# Substitutions in a minibinder against bacterial ThiS

The target was the bacterial thiamine biosynthesis protein ThiS.

Target sequence: MVSFMRVRVKLFGLLGRRFPDYDLEKGLEVEVPEGARIGELLARLEISNNEDAVVTVNGLVQKTDRTLKHRDLVYIFQSVVGG

Starting binder sequence: SSSSEKFSKKKYYFVISVLTSLMVYHETKSGTPEEAIKEIEEEMKKYGMTKEELKELMKIIVKKYGMVDEFKEMAKNAPDELKEFLEEVLKDLQ

The two are predicted to dock like this:
Amino acid sequence: MVSFMRVRVKLFGLLGRRFPDYDLEKGLEVEVPEGARIGELLARLEISNNEDAVVTVNGLVQKTDRTLKHRDLVYIFQSVVGG
Amino acid sequence: SSSSEKFSKKKYYFVISVLTSLMVYHETKSGTPEEAIKEIEEEMKKYGMTKEELKELMKIIVKKYGMVDEFKEMAKNAPDELKEFLEEVLKDLQ
């Protein structure tokens, strides 16, 4: 049996429009396997690495290989100014 | 080198962290704004960052991620200690 944990995700820019019930004040509660990395969270949310997203965990910018912990608060910023 | 190096990656990420922390404070109303402001000012000294650089980078970041409406709501409800600073950033966004 795989152990799961929950993180809270807030989406900034246009990302929130991809989720019909998304409310910025609530954010998203996302279940991931224990020990999941930020990259796995992004994949579960279908946020591609090519979107030039910046991720913070508990207020600190992190890279996609950072391991998440239960009840981490994850903000994801998607650039609206493309290359 | 290039003029695009005006702001180091460290300064850029620091300001994203400042913005995120203000958003968390605005959302939860937990913690004290005075302690958060003190920590921000101490970190700015470590990076050699001025208030003007913080305003300029914050504007760049808010535009880059399309967050002007969210920033307006945060600034409207900000603690008095931060309100003037955030409203100055807002004027530059309009």

All structures and binding effects described here were predicted by computation, and none is an experimental finding.

## Round 1: E52K

E52K left the binder neither more nor less potent in predicted binding. This helix 3 position made no lasting contact with the target as glutamate or lysine, which probably explains why reversing its charge mattered little. The starting design remained the best so far.

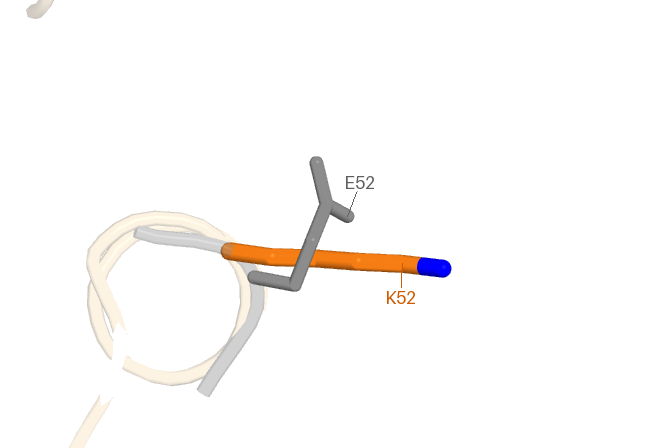
E52K, with the old side chain in gray and the new in orange; target residues, blue in close-ups, are too distant to be drawn here. The close-ups each come from a single predicted structure, whose polar contacts are dashed; the discussion ignores those that don't recur across predictions.

## Round 2: E70L

The E70L variant's predicted affinity was maintained. On helix 4, the glutamate had only grazed target L24. Leucine settled against target F12 and L24, and binder M23 gained contact with target F77. The extra hydrophobic packing brought no evident benefit, and the substitution was not kept.

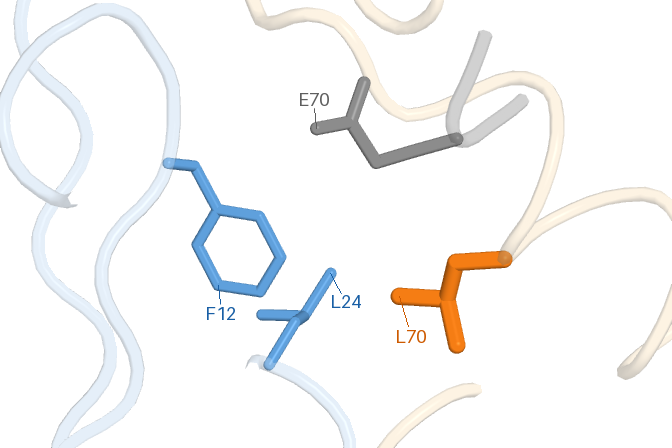
E70L beside target F12 and L24.

## Round 3: G66Y

With G66Y, the target was predicted to be held more tightly. The glycine, in the loop between helices 3 and 4, had merely brushed target V80, whereas tyrosine lay against target G13 and L14. A target glycine leaves its backbone exposed to a flat ring, and covering that surface plausibly produced the gain. G66Y was carried forward.

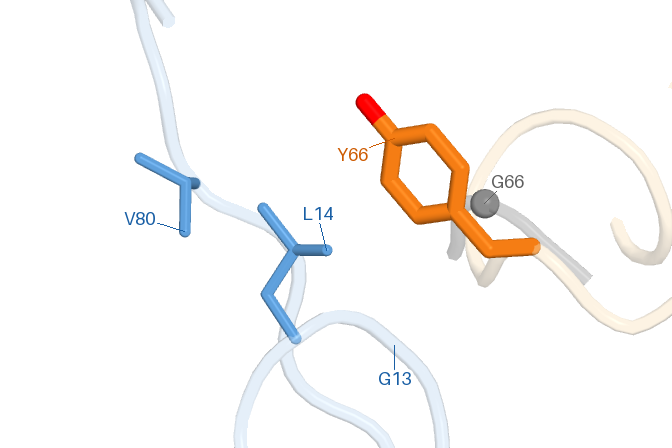
G66Y with target G13, L14 and V80.

## Round 4: I16P+M23I+E27I

The I16P+M23I+E27I change hurt predicted binding severely and was discarded. All three positions lay on helix 1. Binder I16 had rested on target V54 and F77, and binder M23 on target F12 and Y75. Binder E27 had formed a salt bridge with target K10 and a hydrogen bond to target Y75.

The variant could not be placed reliably on the target. Proline may have disrupted the helix, and isoleucine could not replace the glutamate's polar bonds, but the effects were not separable.

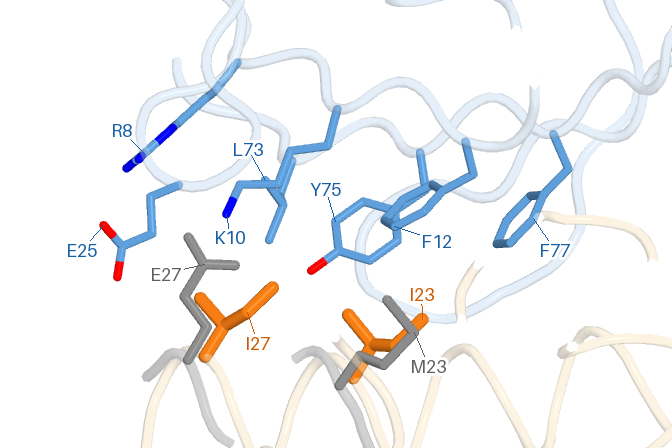
E27I and M23I laid onto the earlier design's pose, near target K10, F12, Y75 and F77.

## Round 5: K64H

K64H made the binder no more or less potent in modelled binding and was not adopted. The helix 3 lysine had paired with target D52 and leaned on target S79, while histidine retained only a faint touch on that serine. The salt bridge apparently contributed little, as is common for charge pairs exposed to water.

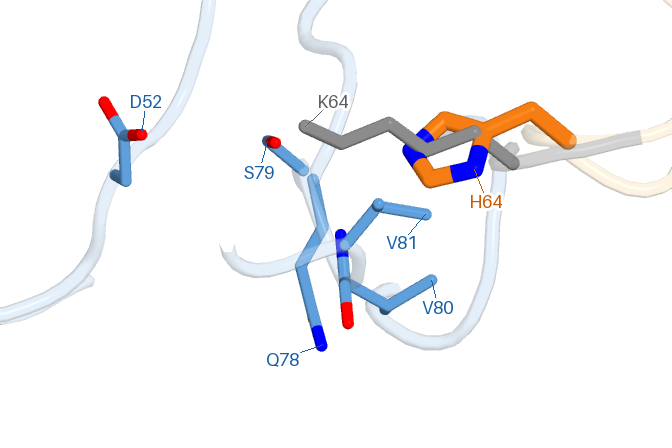
K64H near target D52, S79 and V80.

## Round 6: S17K+E27Q+M67L

The S17K+E27Q+M67L variant's predicted affinity decreased, and it was dropped. On helix 1, binder S17 had hydrogen-bonded to the backbone of target V61, and binder E27 had engaged target K10 and Y75. Binder M67, on helix 4, had covered target F12 and F77.

No dependable bound arrangement emerged. Crowding by the long lysine, loss of the negative charge and a poorer fit of the branched leucine were all possible causes.

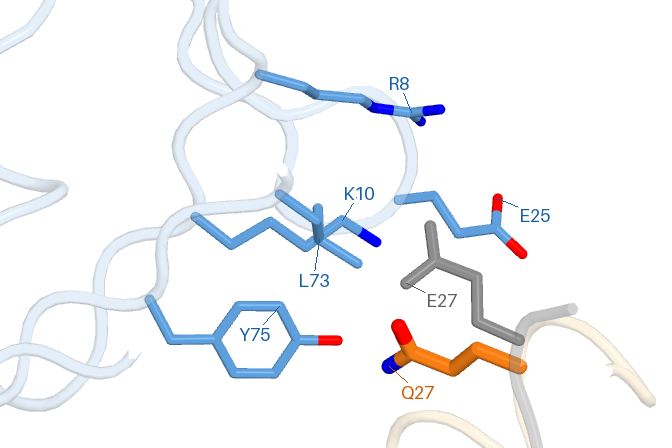
E27Q laid onto the earlier design's pose, near target R8, K10 and Y75.

## Round 7: Y65N

With Y65N, the target was expected to be held more weakly, so tyrosine stayed. At the end of helix 3, it had packed against target F77, Q78 and S79 and shared a backbone hydrogen bond with target G13. Asparagine kept most of this, lost target S79, and added contact with target F12 and a bond to the backbone of target Q78.

Binder Y12 also reached target V80 and V81, while binder K64 moved from target S79 to V80. These new contacts did not compensate, perhaps because a small amide buried the surface less well than a ring.

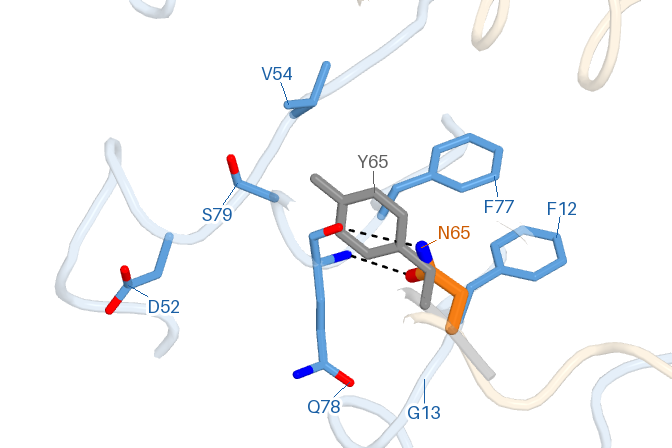
Y65N among target F12, G13, F77, Q78 and S79.

## Round 8: T20S

The T20S change helped predicted binding greatly. The helix 1 threonine had sat against target T56, G59 and Y75. Serine gave up the Y75 contact, kept the others and formed a hydrogen bond to target T56. Binder V24 gained contact with target N58 and binder E27 with target L73, while binder Y13 left target V61.

Removing the methyl group may have let the hydroxyl turn toward its partner and the helix seat more comfortably on the target's strands. T20S joined G66Y in the best design so far.

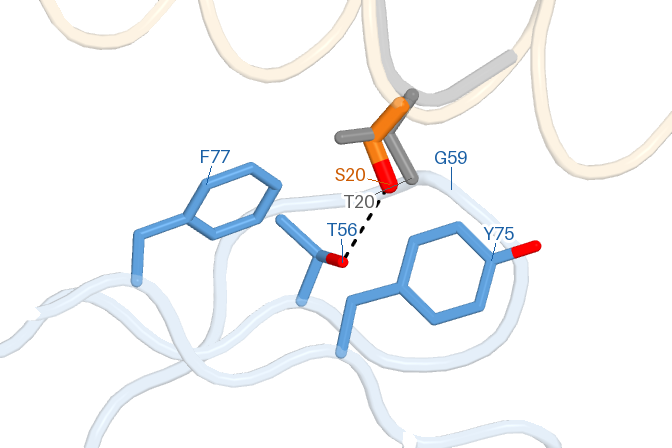
T20S with target T56, G59, Y75 and F77.

## Round 9: E27F+T28L+K64T

E27F+T28L+K64T rendered the binder far less potent in predicted binding and was rejected. In the best design so far, binder E27 formed salt bridges with target R8 and K10, hydrogen-bonded to target Y75 and touched target L73. Phenylalanine only rested against target K10.

Next along helix 1, binder L28 packed more fully on target L73, whereas binder T64 scarcely reached target S79. Binder E70 gained contact with target F12. The lost polar network was the likeliest cause, although it was not isolated here.

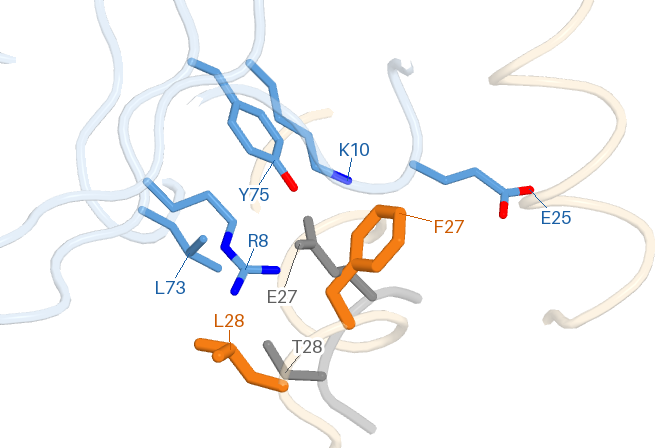
E27F and T28L facing target R8, K10, L73 and Y75.

## Round 10: E27N

The E27N variant's computed affinity decreased. The shorter, neutral asparagine still hydrogen-bonded to target Y75 but lost the salt bridges to target R8 and K10 and the contact with target L73. This single substitution suggested that a hydrogen bond was insufficient without glutamate's charge and reach. Glutamate was retained.

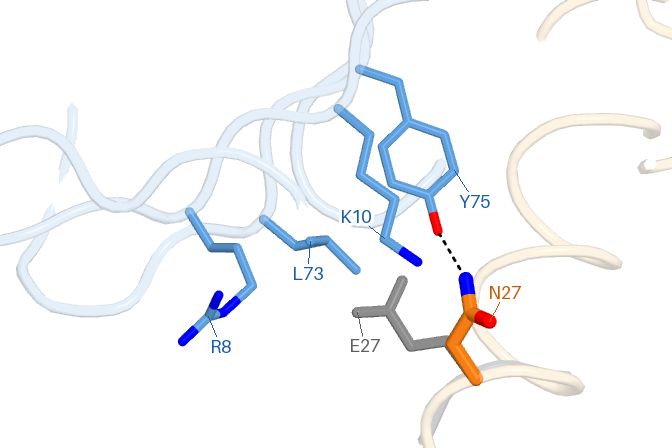
E27N facing target R8, K10, L73 and Y75.

## Round 11: Y65H

With Y65H, the target was predicted to be held about equally tightly, and the substitution was not kept. Histidine preserved the backbone bond to target G13, packed against target F12, G13, F77 and Q78, and bonded to the Q78 backbone. Binder Y12 gained contacts with target Q78 and V80, while binder I16 lost target V54 and binder M67 lost target F77.

Asparagine had made similar contacts yet fared worse, which supported a preference for an aromatic ring here.

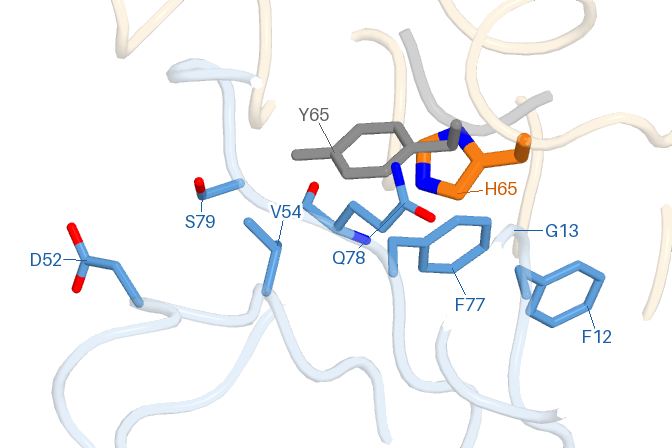
Y65H among target F12, G13, F77 and Q78.

## Round 12: Y65K+M67N+E70D

The Y65K+M67N+E70D change sharply hurt modelled binding and was set aside. Binder Y65 and M67 had both covered target F77, with the methionine also on target F12, and binder E70 had leaned on target L24. The variant's placement was too uncertain to assign contacts. Charged and polar replacements probably suited this aromatic patch poorly, though no single substitution could be blamed.

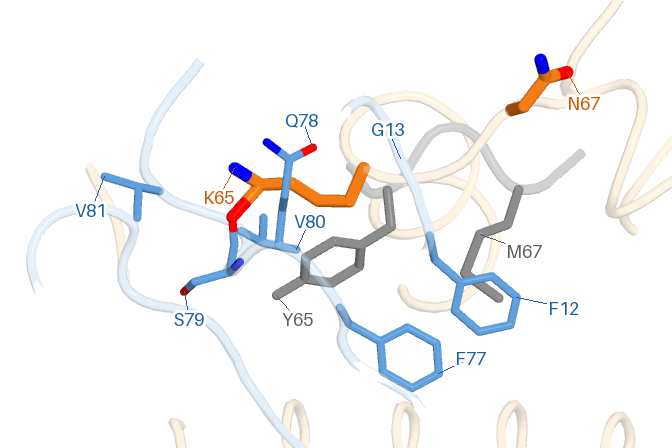
Y65K and M67N with target F12, G13, F77 and Q78.

## Round 13: Y13D

Y13D left the binder's predicted potency essentially unchanged and was not carried forward. The helix 1 tyrosine had contacted target V54, and aspartate touched target V61 instead. Binder S17 picked up target L60, while binder E27 lost target L73. Tolerance of such different chemistry suggested that this position was peripheral.

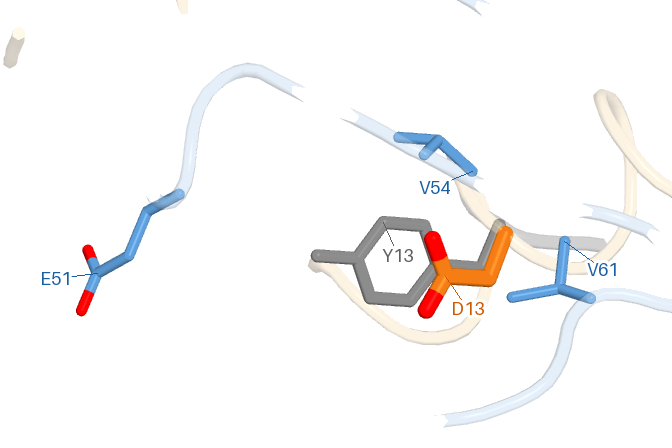
Y13D near target E51, V54 and V61.

## Round 14: Y13H+Y65K+Y66F

The Y13H+Y65K+Y66F variant's predicted affinity fell steeply, and the tyrosines were kept. Binder Y13 had touched target V54, binder Y65 had spanned target F77 to S79, and binder Y66 had covered target G13 and L14. The modelling gave no trustworthy complex for the variant. Because binder position 13 had tolerated aspartate and Y66F preserved a ring, Y65K was the leading suspect, but it was never tested alone.

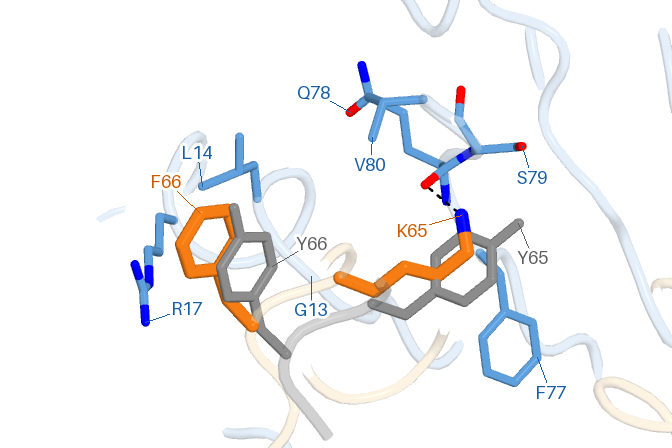
Y65K and Y66F with target G13, L14, F77, Q78 and S79.

## Round 15: I16V+M23N+Y65F

With I16V+M23N+Y65F, the predicted hold on the target was weaker, and the set was not adopted. Binder V16 kept isoleucine's contacts with target V54, V61 and F77. Binder N23 stayed on target Y75 but lost target F12. Binder F65 retained the ring's packing without the backbone bond to target G13, and binder Y66 also slipped off that glycine.

Either reduced hydrophobic cover of target F12 or loosening around target G13 could have accounted for the decline.

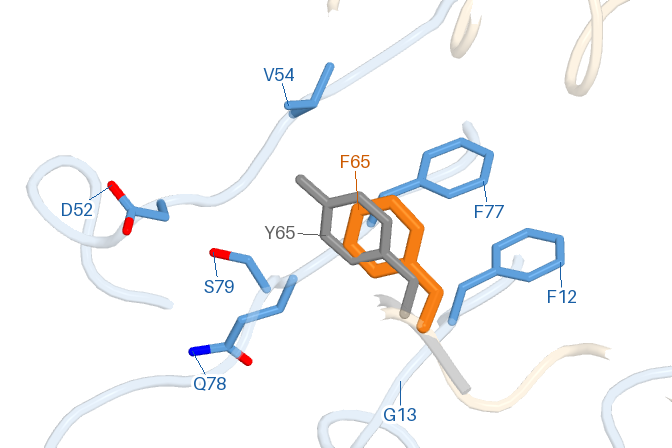
Y65F among target G13, F77, Q78 and S79.

## Round 16: S21N+E27R+K64L

The S21N+E27R+K64L change hurt predicted binding badly and was rejected. On helix 1, binder S21 had hydrogen-bonded to the backbone of target G59, which asparagine only skimmed. Binder R27 still touched target L73 but put a positive charge beside target R8 and K10. Binder L64 contacted target V80 in place of S79, and binder E70 formed a salt bridge with target K10.

Turning attraction into repulsion at binder position 27 probably did much of the damage, though the other substitutions may have contributed.

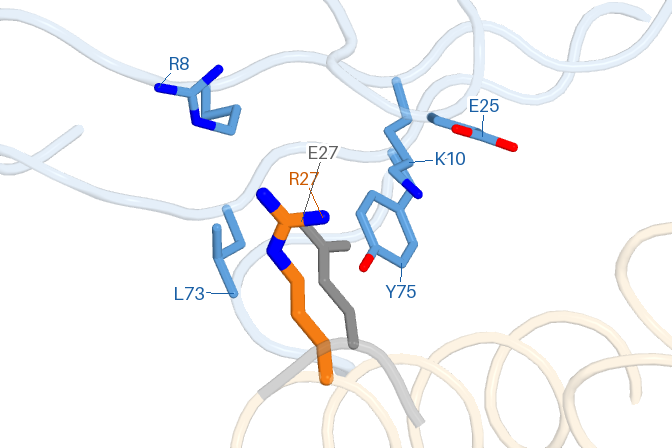
E27R facing target R8, K10, L73 and Y75.

## Round 17: E27S+T28A+Y66F

E27S+T28A+Y66F rendered the binder much less potent in computed binding and was dropped. Binder S27 lost the salt bridges and hardly reached target Y75, while binder A28 gave up a marginal contact with target L73. Binder F66 covered target G13 and L14 as tyrosine had. The contacts therefore pointed toward the shortened helix 1 side chains, especially the missing glutamate, without proving the cause.

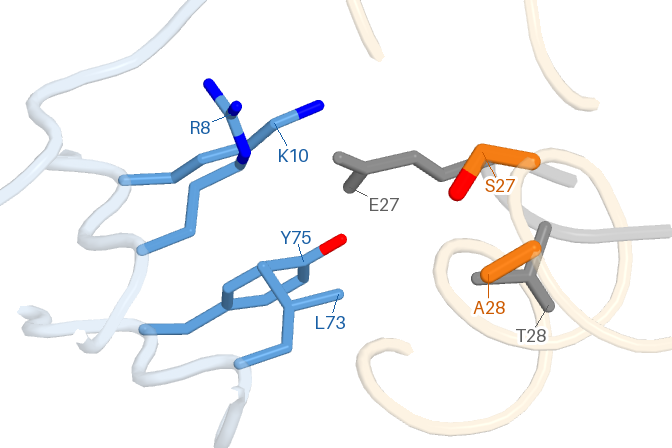
E27S and T28A near target R8, K10, L73 and Y75.

## Round 18: K11Q+I16M+K64H

The K11Q+I16M+K64H variant's predicted affinity increased, and all three substitutions were kept. Binder position 11, on helix 1, had no persistent target contact before or after. Binder M16 stayed against target V54 and F77 but released target V61, which binder Y13 now touched. Binder H64 added a hydrogen bond to its contact with target S79, and binder S17 reached target L60.

Flexible methionine may have allowed a better fit along the helix, and the histidine's bond may have helped. K64H alone had been neutral in an earlier design, however, and the gain could be credited only to the combination.

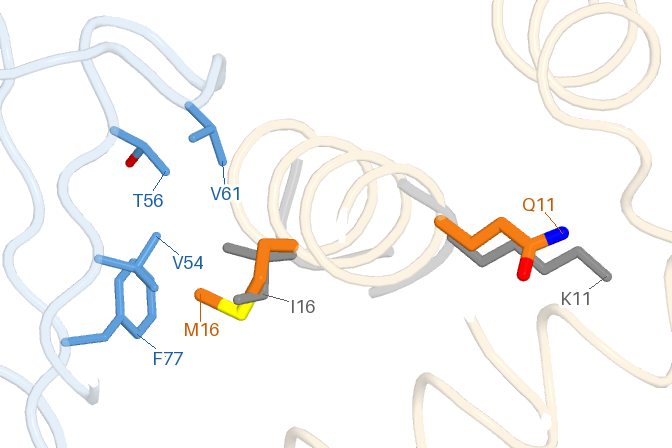
I16M and K11Q with target V54, T56, V61 and F77.

## K11Q+I16M+T20S+K64H+G66Y

The best design overall combined the substitutions from rounds 3, 8 and 18. It was predicted to bind far better than the starting design, with a confidently modelled interface.

Final binder sequence: SSSSEKFSKKQYYFVMSVLSSLMVYHETKSGTPEEAIKEIEEEMKKYGMTKEELKELMKIIVKHYYMVDEFKEMAKNAPDELKEFLEEVLKDLQ

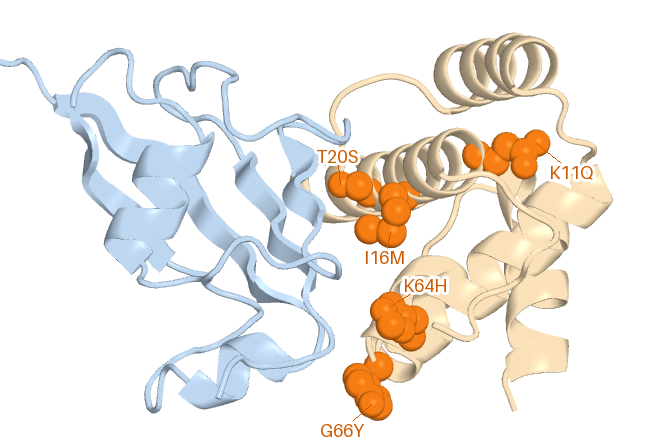
The final complex, with the target in pale blue, the binder in pale orange and side chains that differ from the start as orange spheres.

## What the predictions favored against ThiS

The predictions favored a helix laid along the target's strands, with small polar residues facing target T56 and G59 to V61. Serine was much better than threonine at binder position 20, and binder S17 and S21 supplied hydrogen bonds to the target backbone. Glutamate was favored at binder position 27, facing target R8, K10 and Y75. Every variant that replaced it fared worse, although only E27N tested it alone.

Hydrophobic side chains at binder positions 16, 23, 24 and 67 covered target F12, V54, L73, Y75 and F77. Rings were favored beside target G13, with tyrosine or histidine at binder position 65 and tyrosine over glycine at 66. Binder positions 13, 52, 64 and 70 tolerated the single substitutions tried.

The predictions argued against a neutral or positive residue at binder position 27 and a small amide at 65. With less certainty, because the evidence came from combined substitutions, they also disfavored lysine at 65, proline within helix 1, larger residues at 17 and 21, and polar replacements for the methionines at 23 and 67.